# A minibinder at the aromatic pocket of a bacterial prolyl isomerase

The target is a bacterial peptidyl-prolyl cis-trans isomerase: MKKIILTIAVAVLGTSSFGAEATKKETVAKTKPTKVEAPKVVTETEIVEVLKGNGPEAVIGKMVTVHYTGKLTNGTKFDSSLDRNSPFTFQLGTGQVIPGWEKGVAGMKVGGKRKLTIPSKDGYGERGAPPVIPPNSTLVFDVELLDVK

The starting design is a 76-residue helical minibinder: MEKILKELMKEIGYGPNSIPYYYLLKEVQKEPKTKEEIKKVYEKIKKDFGIEMPFEVFEKFYEEFKKIVKRIEKKQ

Computed backbone of the complex, before any changes:
Amino acid sequence: MKKIILTIAVAVLGTSSFGAEATKKETVAKTKPTKVEAPKVVTETEIVEVLKGNGPEAVIGKMVTVHYTGKLTNGTKFDSSLDRNSPFTFQLGTGQVIPGWEKGVAGMKVGGKRKLTIPSKDGYGERGAPPVIPPNSTLVFDVELLDVK
Amino acid sequence: MEKILKELMKEIGYGPNSIPYYYLLKEVQKEPKTKEEIKKVYEKIKKDFGIEMPFEVFEKFYEEFKKIVKRIEKKQ
Repeated sequence: MKKIILTIAVAVLGTSSFGAEATKKETVAKTKPTKVEAPKVVTETEIVEVLKGNGPEAVIGKMVTVHYTGKLTNGTKFDSSLDRNSPFTFQLGTGQVIPGWEKGVAGMKVGGKRKLTIPSKDGYGERGAPPVIPPNSTLVFDVELLDVK
Repeated sequence: MEKILKELMKEIGYGPNSIPYYYLLKEVQKEPKTKEEIKKVYEKIKKDFGIEMPFEVFEKFYEEFKKIVKRIEKKQ
């Protein structure tokens, strides 16, 4: 299979729950309540720089090549370029990828890694992306920038 | 339909593609023939997904997508 299809873009689901502290305590009820991880409410694409790269910067108009892993907020992996051993290449700024990726990949430097948490408005919205991405999904991507040309 | 989607995901992945394969495949299966028909597909998808992709970028993607789908169909 050829990498020419690298212009194909798919999005997008988000992650995360953060255990809330439940603090009602008696002597016995001082037990930390087992936190049910509430779904994180994400309103804007969140970008966490996991590792800064040292190489060329991903700027609008450039062809960028990445490895990525995408997961739903419940931890389910829906896609990974690593599983195919086939990096994904796209032109930044042309709308080939969802808005959360346009926002989250811009400014990366080669060698860098980011974690992107993408609300549905920056992903697939109310429609989702059947069969693996439900409506109104928040997406989490781990992205490693491999090359910029 | 589901077989083709499965093969697409296997060969080229979902990626962060602004246009979900499921919806694009539905339009491909309607077999638009003319550039005007393809432009109507573009306008529908652009509206449905709020994308800002220029038509020229969409058209190249659409044509490559069709080739892959045809190849997968022949492998059945």

The site is a pocket lined by target Y68, F88, W101 and Y124, with D79 at its edge. Two target loops flank it, T94–I98 and R127–I133. The binder inserts the loop between its first two helices, while helices 2 and 3 lean on target R127 and P130. Every residue named here from 68 upward is the target's, and all lower numbers are the binder's.

All structures are predictions, and every effect on binding comes from a computed interface score rather than an experiment. Each variant is built on and compared with the best design so far, the incumbent.

## The pocket loop and its surroundings

The first mutation is Y14M. The original tyrosine rests against target D79, P131 and V132 and hydrogen-bonds to the backbone of A129 and P130. The variant scores above the start and becomes the incumbent. The binder shifts, and M14 lies against D79, Y124 and I133, keeping its backbone bond to D79. A flexible hydrophobic side chain may let the loop settle well enough to repay the lost hydrogen bonds.

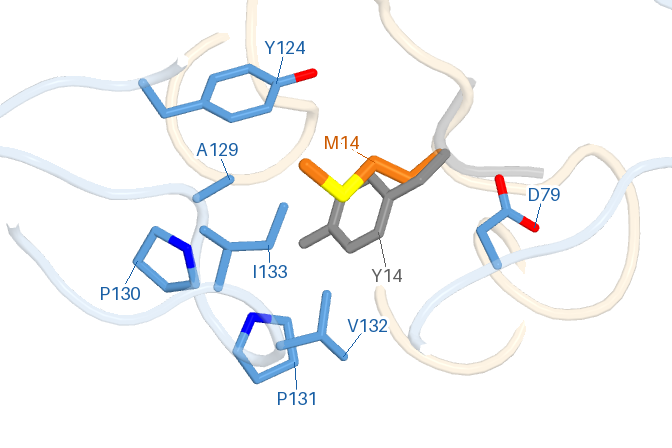
Y14M, with the old side chain in gray, the new one in orange, and target residues including D79, Y124 and I133 in blue. In every panel, a dashed line is a polar contact in that particular model; the text goes by what most predictions agree on, which may be fewer bonds.

L5I, G13W and M14R come together. L5 has no lasting partner, G13 grazes target D79 and R84, and M14 has the contacts just described. Affinity is expected to fall sharply. No reliable bound arrangement emerges, so I can only infer that arginine suits the largely hydrophobic recess poorly, or that tryptophan crowds the start of the loop.

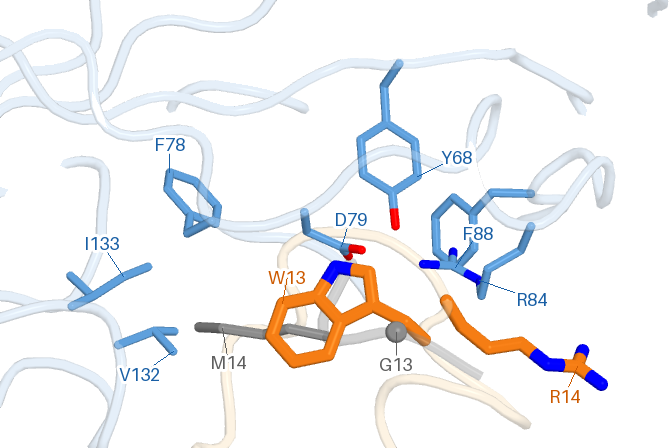
M14R and G13W, superimposed on the earlier pose, near target F78, D79, R84 and I133.

The next variant combines P16V, K26S and D48S. P16 sits among target Y68, F88, V97 and W101, D48 forms a salt bridge with R127, and K26 makes no regular contact. It scores below the incumbent. Valine still occupies the pocket and keeps the backbone bond to I98, but S48 hardly reaches R127, and binder Y23 stops packing against R127 and P130. Losing either the salt bridge or proline's rigidity could explain the decline.

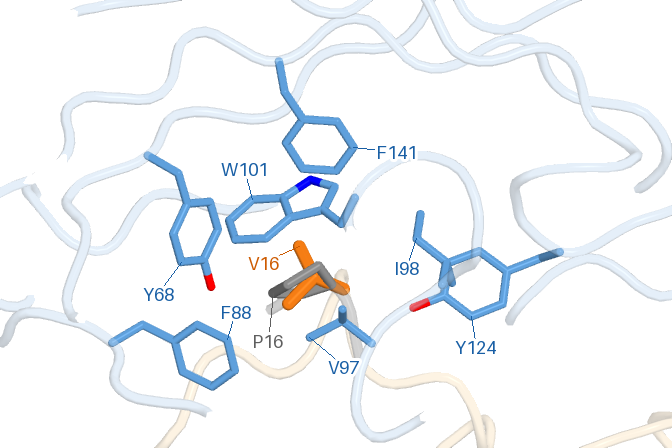
P16V among target Y68, F88, W101 and F141.

F49Y and P54M alter a ring lying against target R127 and a proline brushing T94. The score is essentially unchanged, and neither mutation is kept. Y49 adds a hydrogen bond to the G128 backbone, M54 finds no stable partner, and binder Y23 loses its packing against R127. Small gains and losses may cancel.

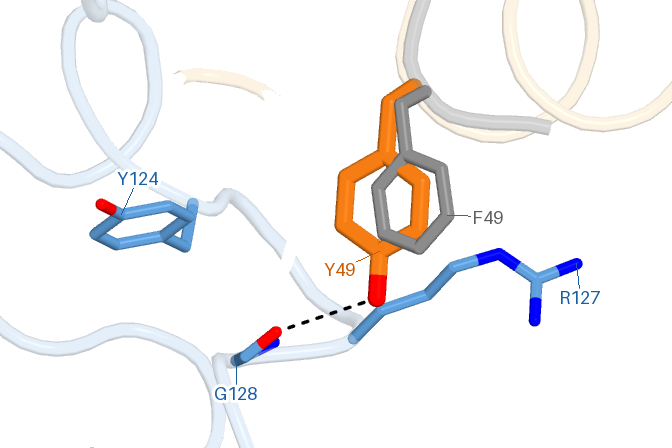
F49Y beside target Y124, R127 and G128, with the old binder placed on the new pose.

I12Y and G15R change residues that bind through their backbones, I12 to target R84 and G15 to Y68 and D79. The pair is expected to enhance affinity and is carried forward. Y12 keeps the R84 bond, while R15 lies against F88 and makes a backbone bond to Y124. Binder M9 gains P131, and P16 trades V97 for I98 and F141. The added packing seems to outweigh placing R15 near the positive R84, though neither mutation is tested alone.

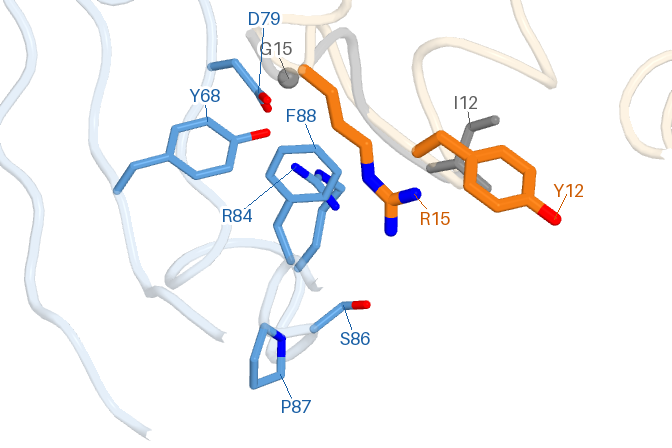
G15R and I12Y near target Y68, D79, R84 and F88.

## The helices and the pocket rim

V57K replaces a helix 4 valine that rests on target Q96. This variant scores far below the incumbent, and the binder can no longer be placed with confidence. A long, charged side chain probably fits badly where a compact hydrophobic one sat, whether against the target or within the binder's own fold.

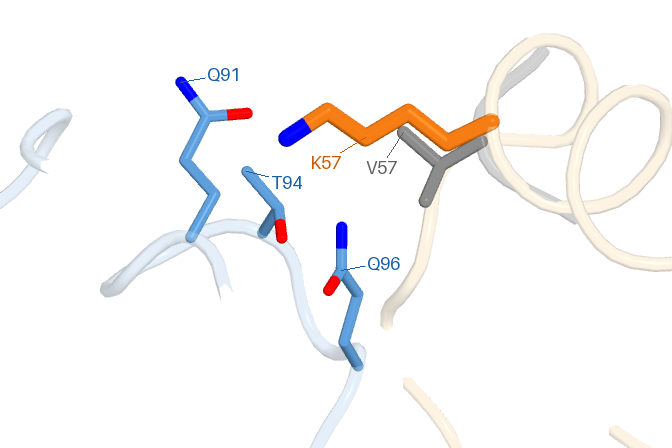
V57K, overlaid on the earlier pose, near target Q91, T94 and Q96.

E11I is paired with N17K. E11 only skims target R84, and the N17 backbone bonds to Y124. A large reduction in affinity is expected. The predicted complex is too uncertain to read, but removing an acid and adding a base may be unfavorable near R84, especially with binder R15 already there.

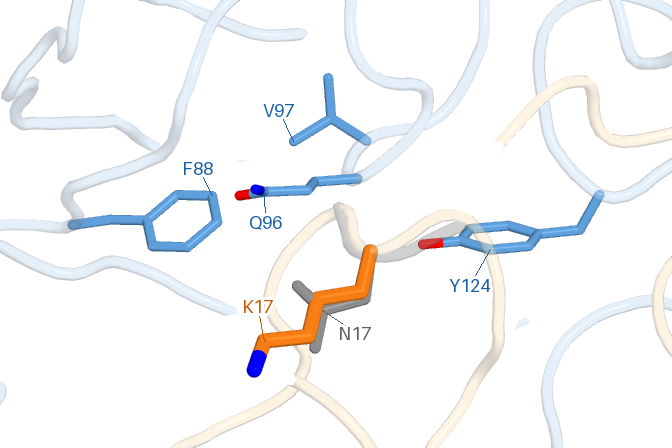
N17K with target F88, Q96, V97 and Y124.

F49Y and V57K are now combined, changing the residues that touch target R127 and Q96, respectively. The score drops far below the incumbent's, with no dependable binding geometry. V57K does the same alone, so the lysine is the likely cause, and the tyrosine does not rescue it.

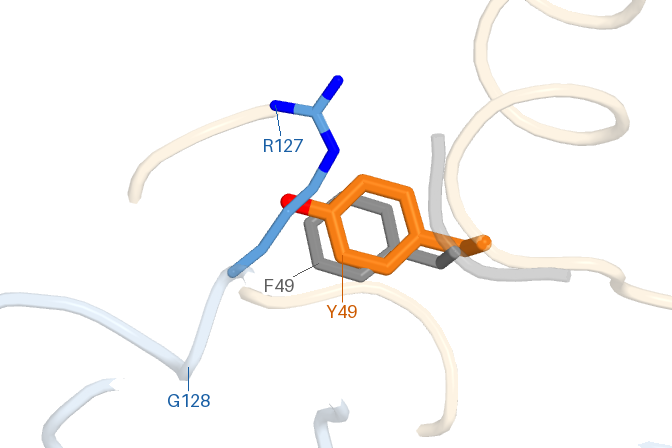
F49Y next to target R127 and G128.

In helix 1, L5G removes a leucine at the fringe of target P131, and Y12E replaces the tyrosine whose backbone bonds to R84. Together they are expected to reduce affinity. E12 keeps that bond but gains no salt bridge, while binder M9 loses P131 and Y23 loses R127 and P130. Glycine may loosen the helix and disturb its seating against this target loop.

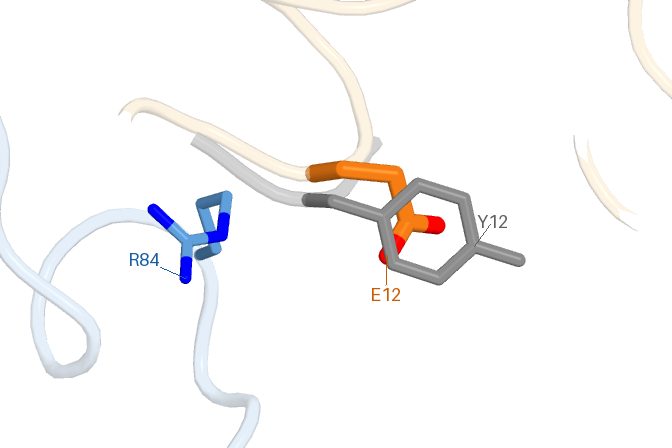
Y12E beside target R84.

Y22E and P54F change a helix 2 tyrosine that lies on target P130 and the loop proline at the edge of T94. The variant scores far below the incumbent, and its position on the target is too uncertain to assign contacts. Aromatic rings pack well against proline, so glutamate may be a poor substitute at 22. Replacing P54 could also reshape the turn into helix 4, and this pair cannot separate the two effects.

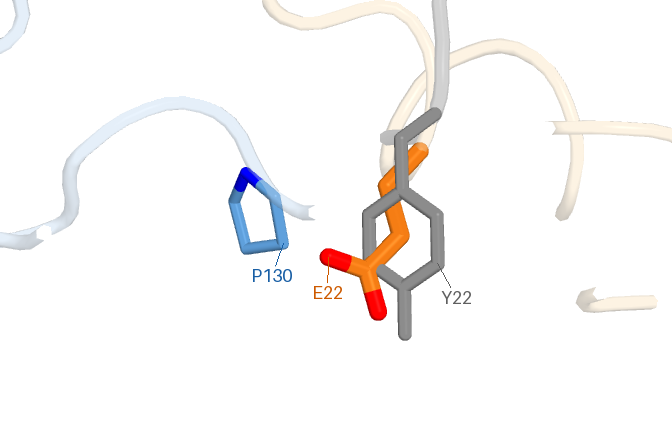
Y22E beside target P130.

M9R exchanges a methionine lying across target P131 and V132. It scores below the incumbent. Arginine still reaches P131 but loses V132, suggesting that this nonpolar patch prefers an uncharged, hydrophobic partner.

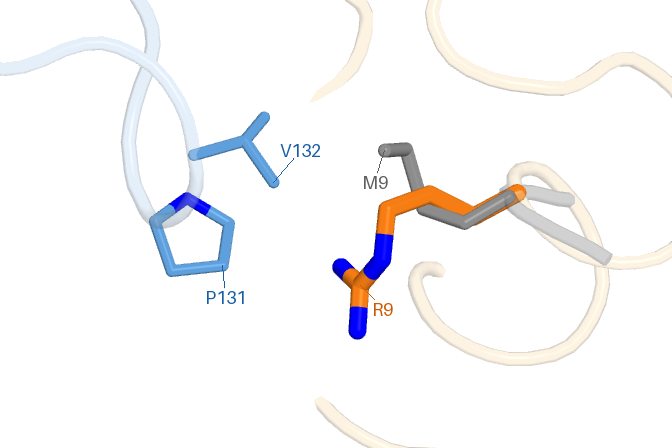
M9R next to target P131 and V132.

## The F88 wall of the pocket

R15Q comes with V57F. R15 lies against target F88, close to the like charge of R84, and bonds to Y124 through its backbone, while V57 touches Q96. The pair is expected to reduce affinity greatly. The new contacts look reasonable: Q15 keeps F88 and Y124 and adds backbone bonds to Y68 and D79, and F57 still meets Q96. Elsewhere binder Y22 gains A129, but M9 loses P131, P16 loses F141, and Y23 loses its hydrogen bond to R127. The bulk of phenylalanine at 57 may nudge the binder out of place, although the contacts do not fully explain so large a drop.

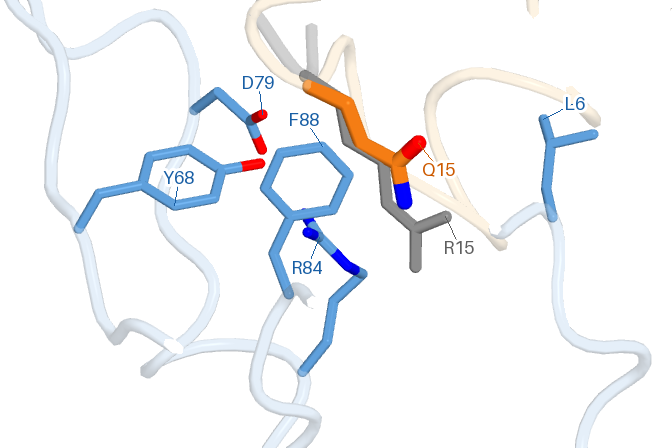
R15Q near target Y68, D79, R84 and F88, with the old binder superimposed on the new pose.

N17F, Y21D and Y23W span the pocket loop and helix 2. N17 contributes a backbone bond to target Y124, Y21 has no consistent partner, and Y23 rests on P130 while hydrogen-bonding to the R127 backbone. This variant scores above the incumbent and takes its place. F17 keeps the Y124 bond and adds packing against F88. W23 lies against both R127 and P130 and bonds to the G128 backbone, while D21 makes no lasting contact. Binder R15 is no longer close to R84, though it gives up its bond to Y124, and P16 stops packing against I98. Extra aromatic contact on both sides of the pocket and less charge repulsion are plausible reasons, but no single mutation can take the credit.

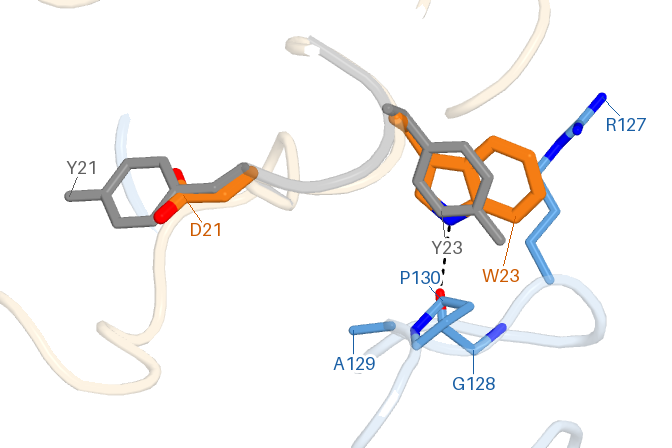
Y23W and Y21D with target R127, G128, A129 and P130.

Y12Q, R15G and P16I are tried together. The Y12 backbone bonds to target R84, R15 leans on F88, and P16 sits among Y68, F88, W101 and F141. The result scores far below the incumbent. Isoleucine keeps the same aromatic neighbors and the backbone bond to I98, and even adds one to Y124. Q12 and G15, however, make only glancing contacts, while binder M14 loses its packing against F78 and D79 and M9 loses V132. Filling the pocket seems insufficient by itself. The starting design also has glycine at 15, but followed by proline; introducing glycine while removing the proline may leave the loop too flexible.

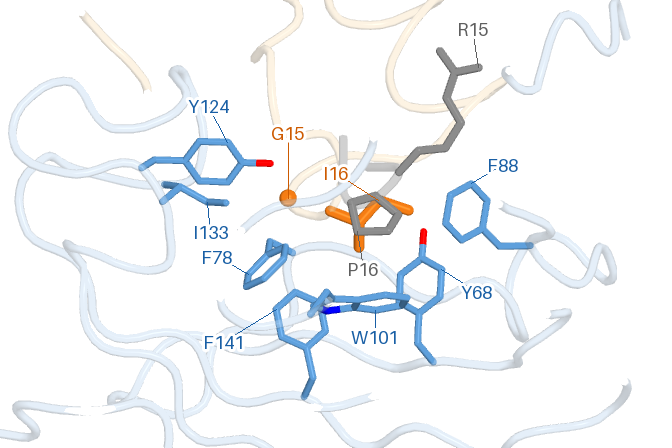
P16I and R15G among target Y68, F88, W101, Y124 and F141, with the old binder fitted to the new pose.

## The flanking target loops

M9R is tested on the current incumbent, where the methionine touches target V132 alone. Here it is expected to reduce affinity substantially. R9 hydrogen-bonds to the P130 backbone but does not pack against V132. Binder P16 regains packing against I98 and D48 adds a backbone bond to R127, yet L5 loses P131 and M14 loses Y124 and A129. In both backgrounds arginine gives up V132, so I suspect that a charge here disrupts the hydrophobic cluster formed by L5, M9 and M14, at a cost the new hydrogen bonds cannot cover.

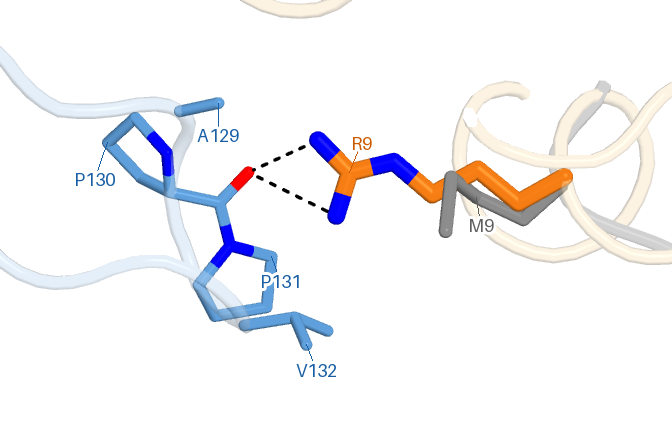
M9R beside target A129, P130, P131 and V132.

Y22M and F49Y alter the rings that lie against target P130 and R127, respectively. The combination is expected to enhance affinity, and both mutations are kept. M22 maintains the P130 contact, Y49 stays against R127 and adds a hydrogen bond to the G128 backbone, and binder D48 gains a backbone bond to R127. Some packing is lost, between M14 and target A129 and I133, and between W23 and R127. The extra hydrogen bonds may secure this edge of the interface. Still, F49Y makes the same G128 bond with no net gain when paired with P54M, so the benefit may come from M22 or depend on the mutations accumulated since.

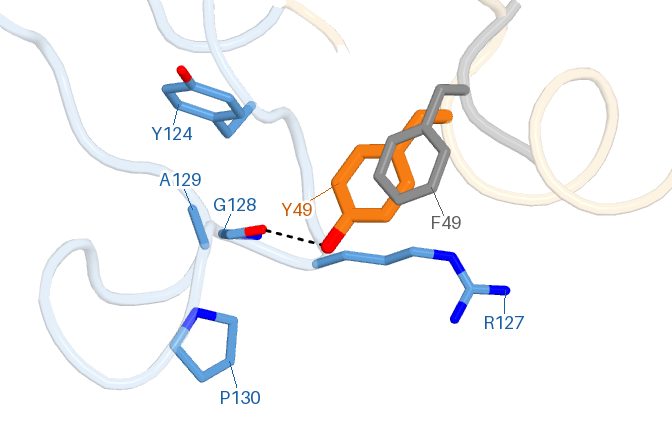
F49Y near target Y124, R127, G128, A129 and P130.

V57K is applied to this incumbent, in which the valine rests on target T94. It scores far below, and the prediction yields no trustworthy bound arrangement. Every variant with lysine here behaves this way, which supports the inference that position 57 needs a compact, uncharged side chain.

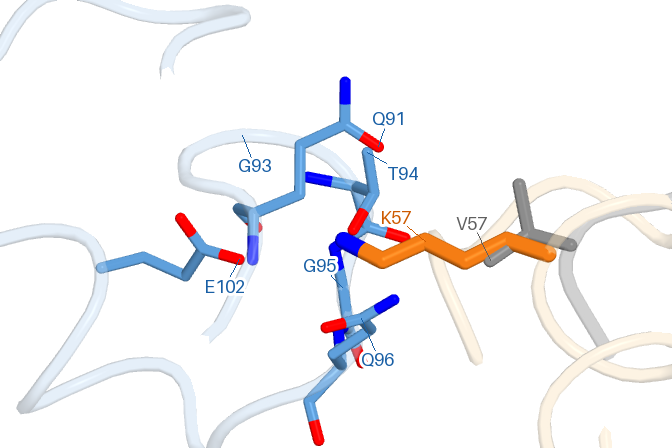
V57K, placed on the earlier pose, near target T94, G95, Q96 and E102.

## What the target wants from a binder

The best design is the variant that introduces Y22M and F49Y: MEKILKELMKEYGMRPFSIPDMWLLKEVQKEPKTKEEIKKVYEKIKKDYGIEMPFEVFEKFYEEFKKIVKRIEKKQ

Relative to the start it carries I12Y, Y14M, G15R, N17F, Y21D, Y22M, Y23W and F49Y. It scores far above the starting design, and its interface is predicted with confidence.

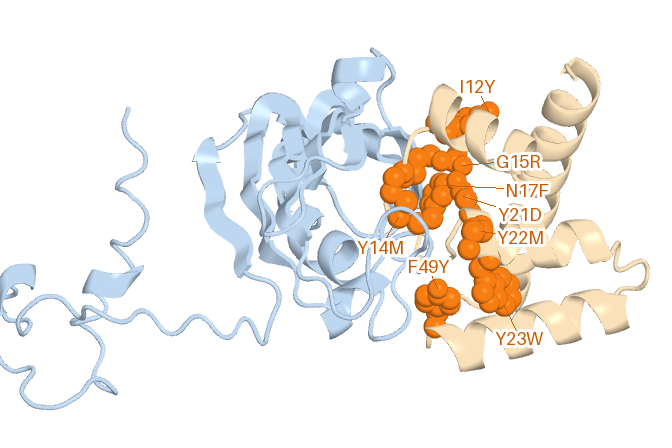
The final complex, with the target in pale blue, the binder in pale orange, and the side chains that differ from the start as orange spheres.

The predictions favor a loop that fills the aromatic pocket with hydrophobic side chains while its backbone makes hydrogen bonds. Binder P16 is the center, against target Y68, F88, W101 and F141. M14 occupies the neighboring recess by F78, Y124 and V132, R15 and F17 cover F88, and the small polar S18 bonds to the G95 and Q96 backbone. Position 12 holds R84 through its backbone, so its side-chain preference is less clear.

Around the pocket, the predictions favor nonpolar partners for target A129–V132, supplied by binder L5, M9, P20 and M22. Target R127 is best served by an acid at 48 and an aromatic ring at 49, where tyrosine can also reach G128. On the opposite flank, binder M53 and the compact V57 rest against Q96 and T94.

The clearest things to avoid are lysine at 57 and arginine at 9, each predicted to weaken binding on its own. Charges at 14, 17 or 22, glycine at 5, a bulky ring at 57, and the loss of P16 or D48 also appear in lower-scoring variants, but only alongside other mutations, so those warnings are less certain.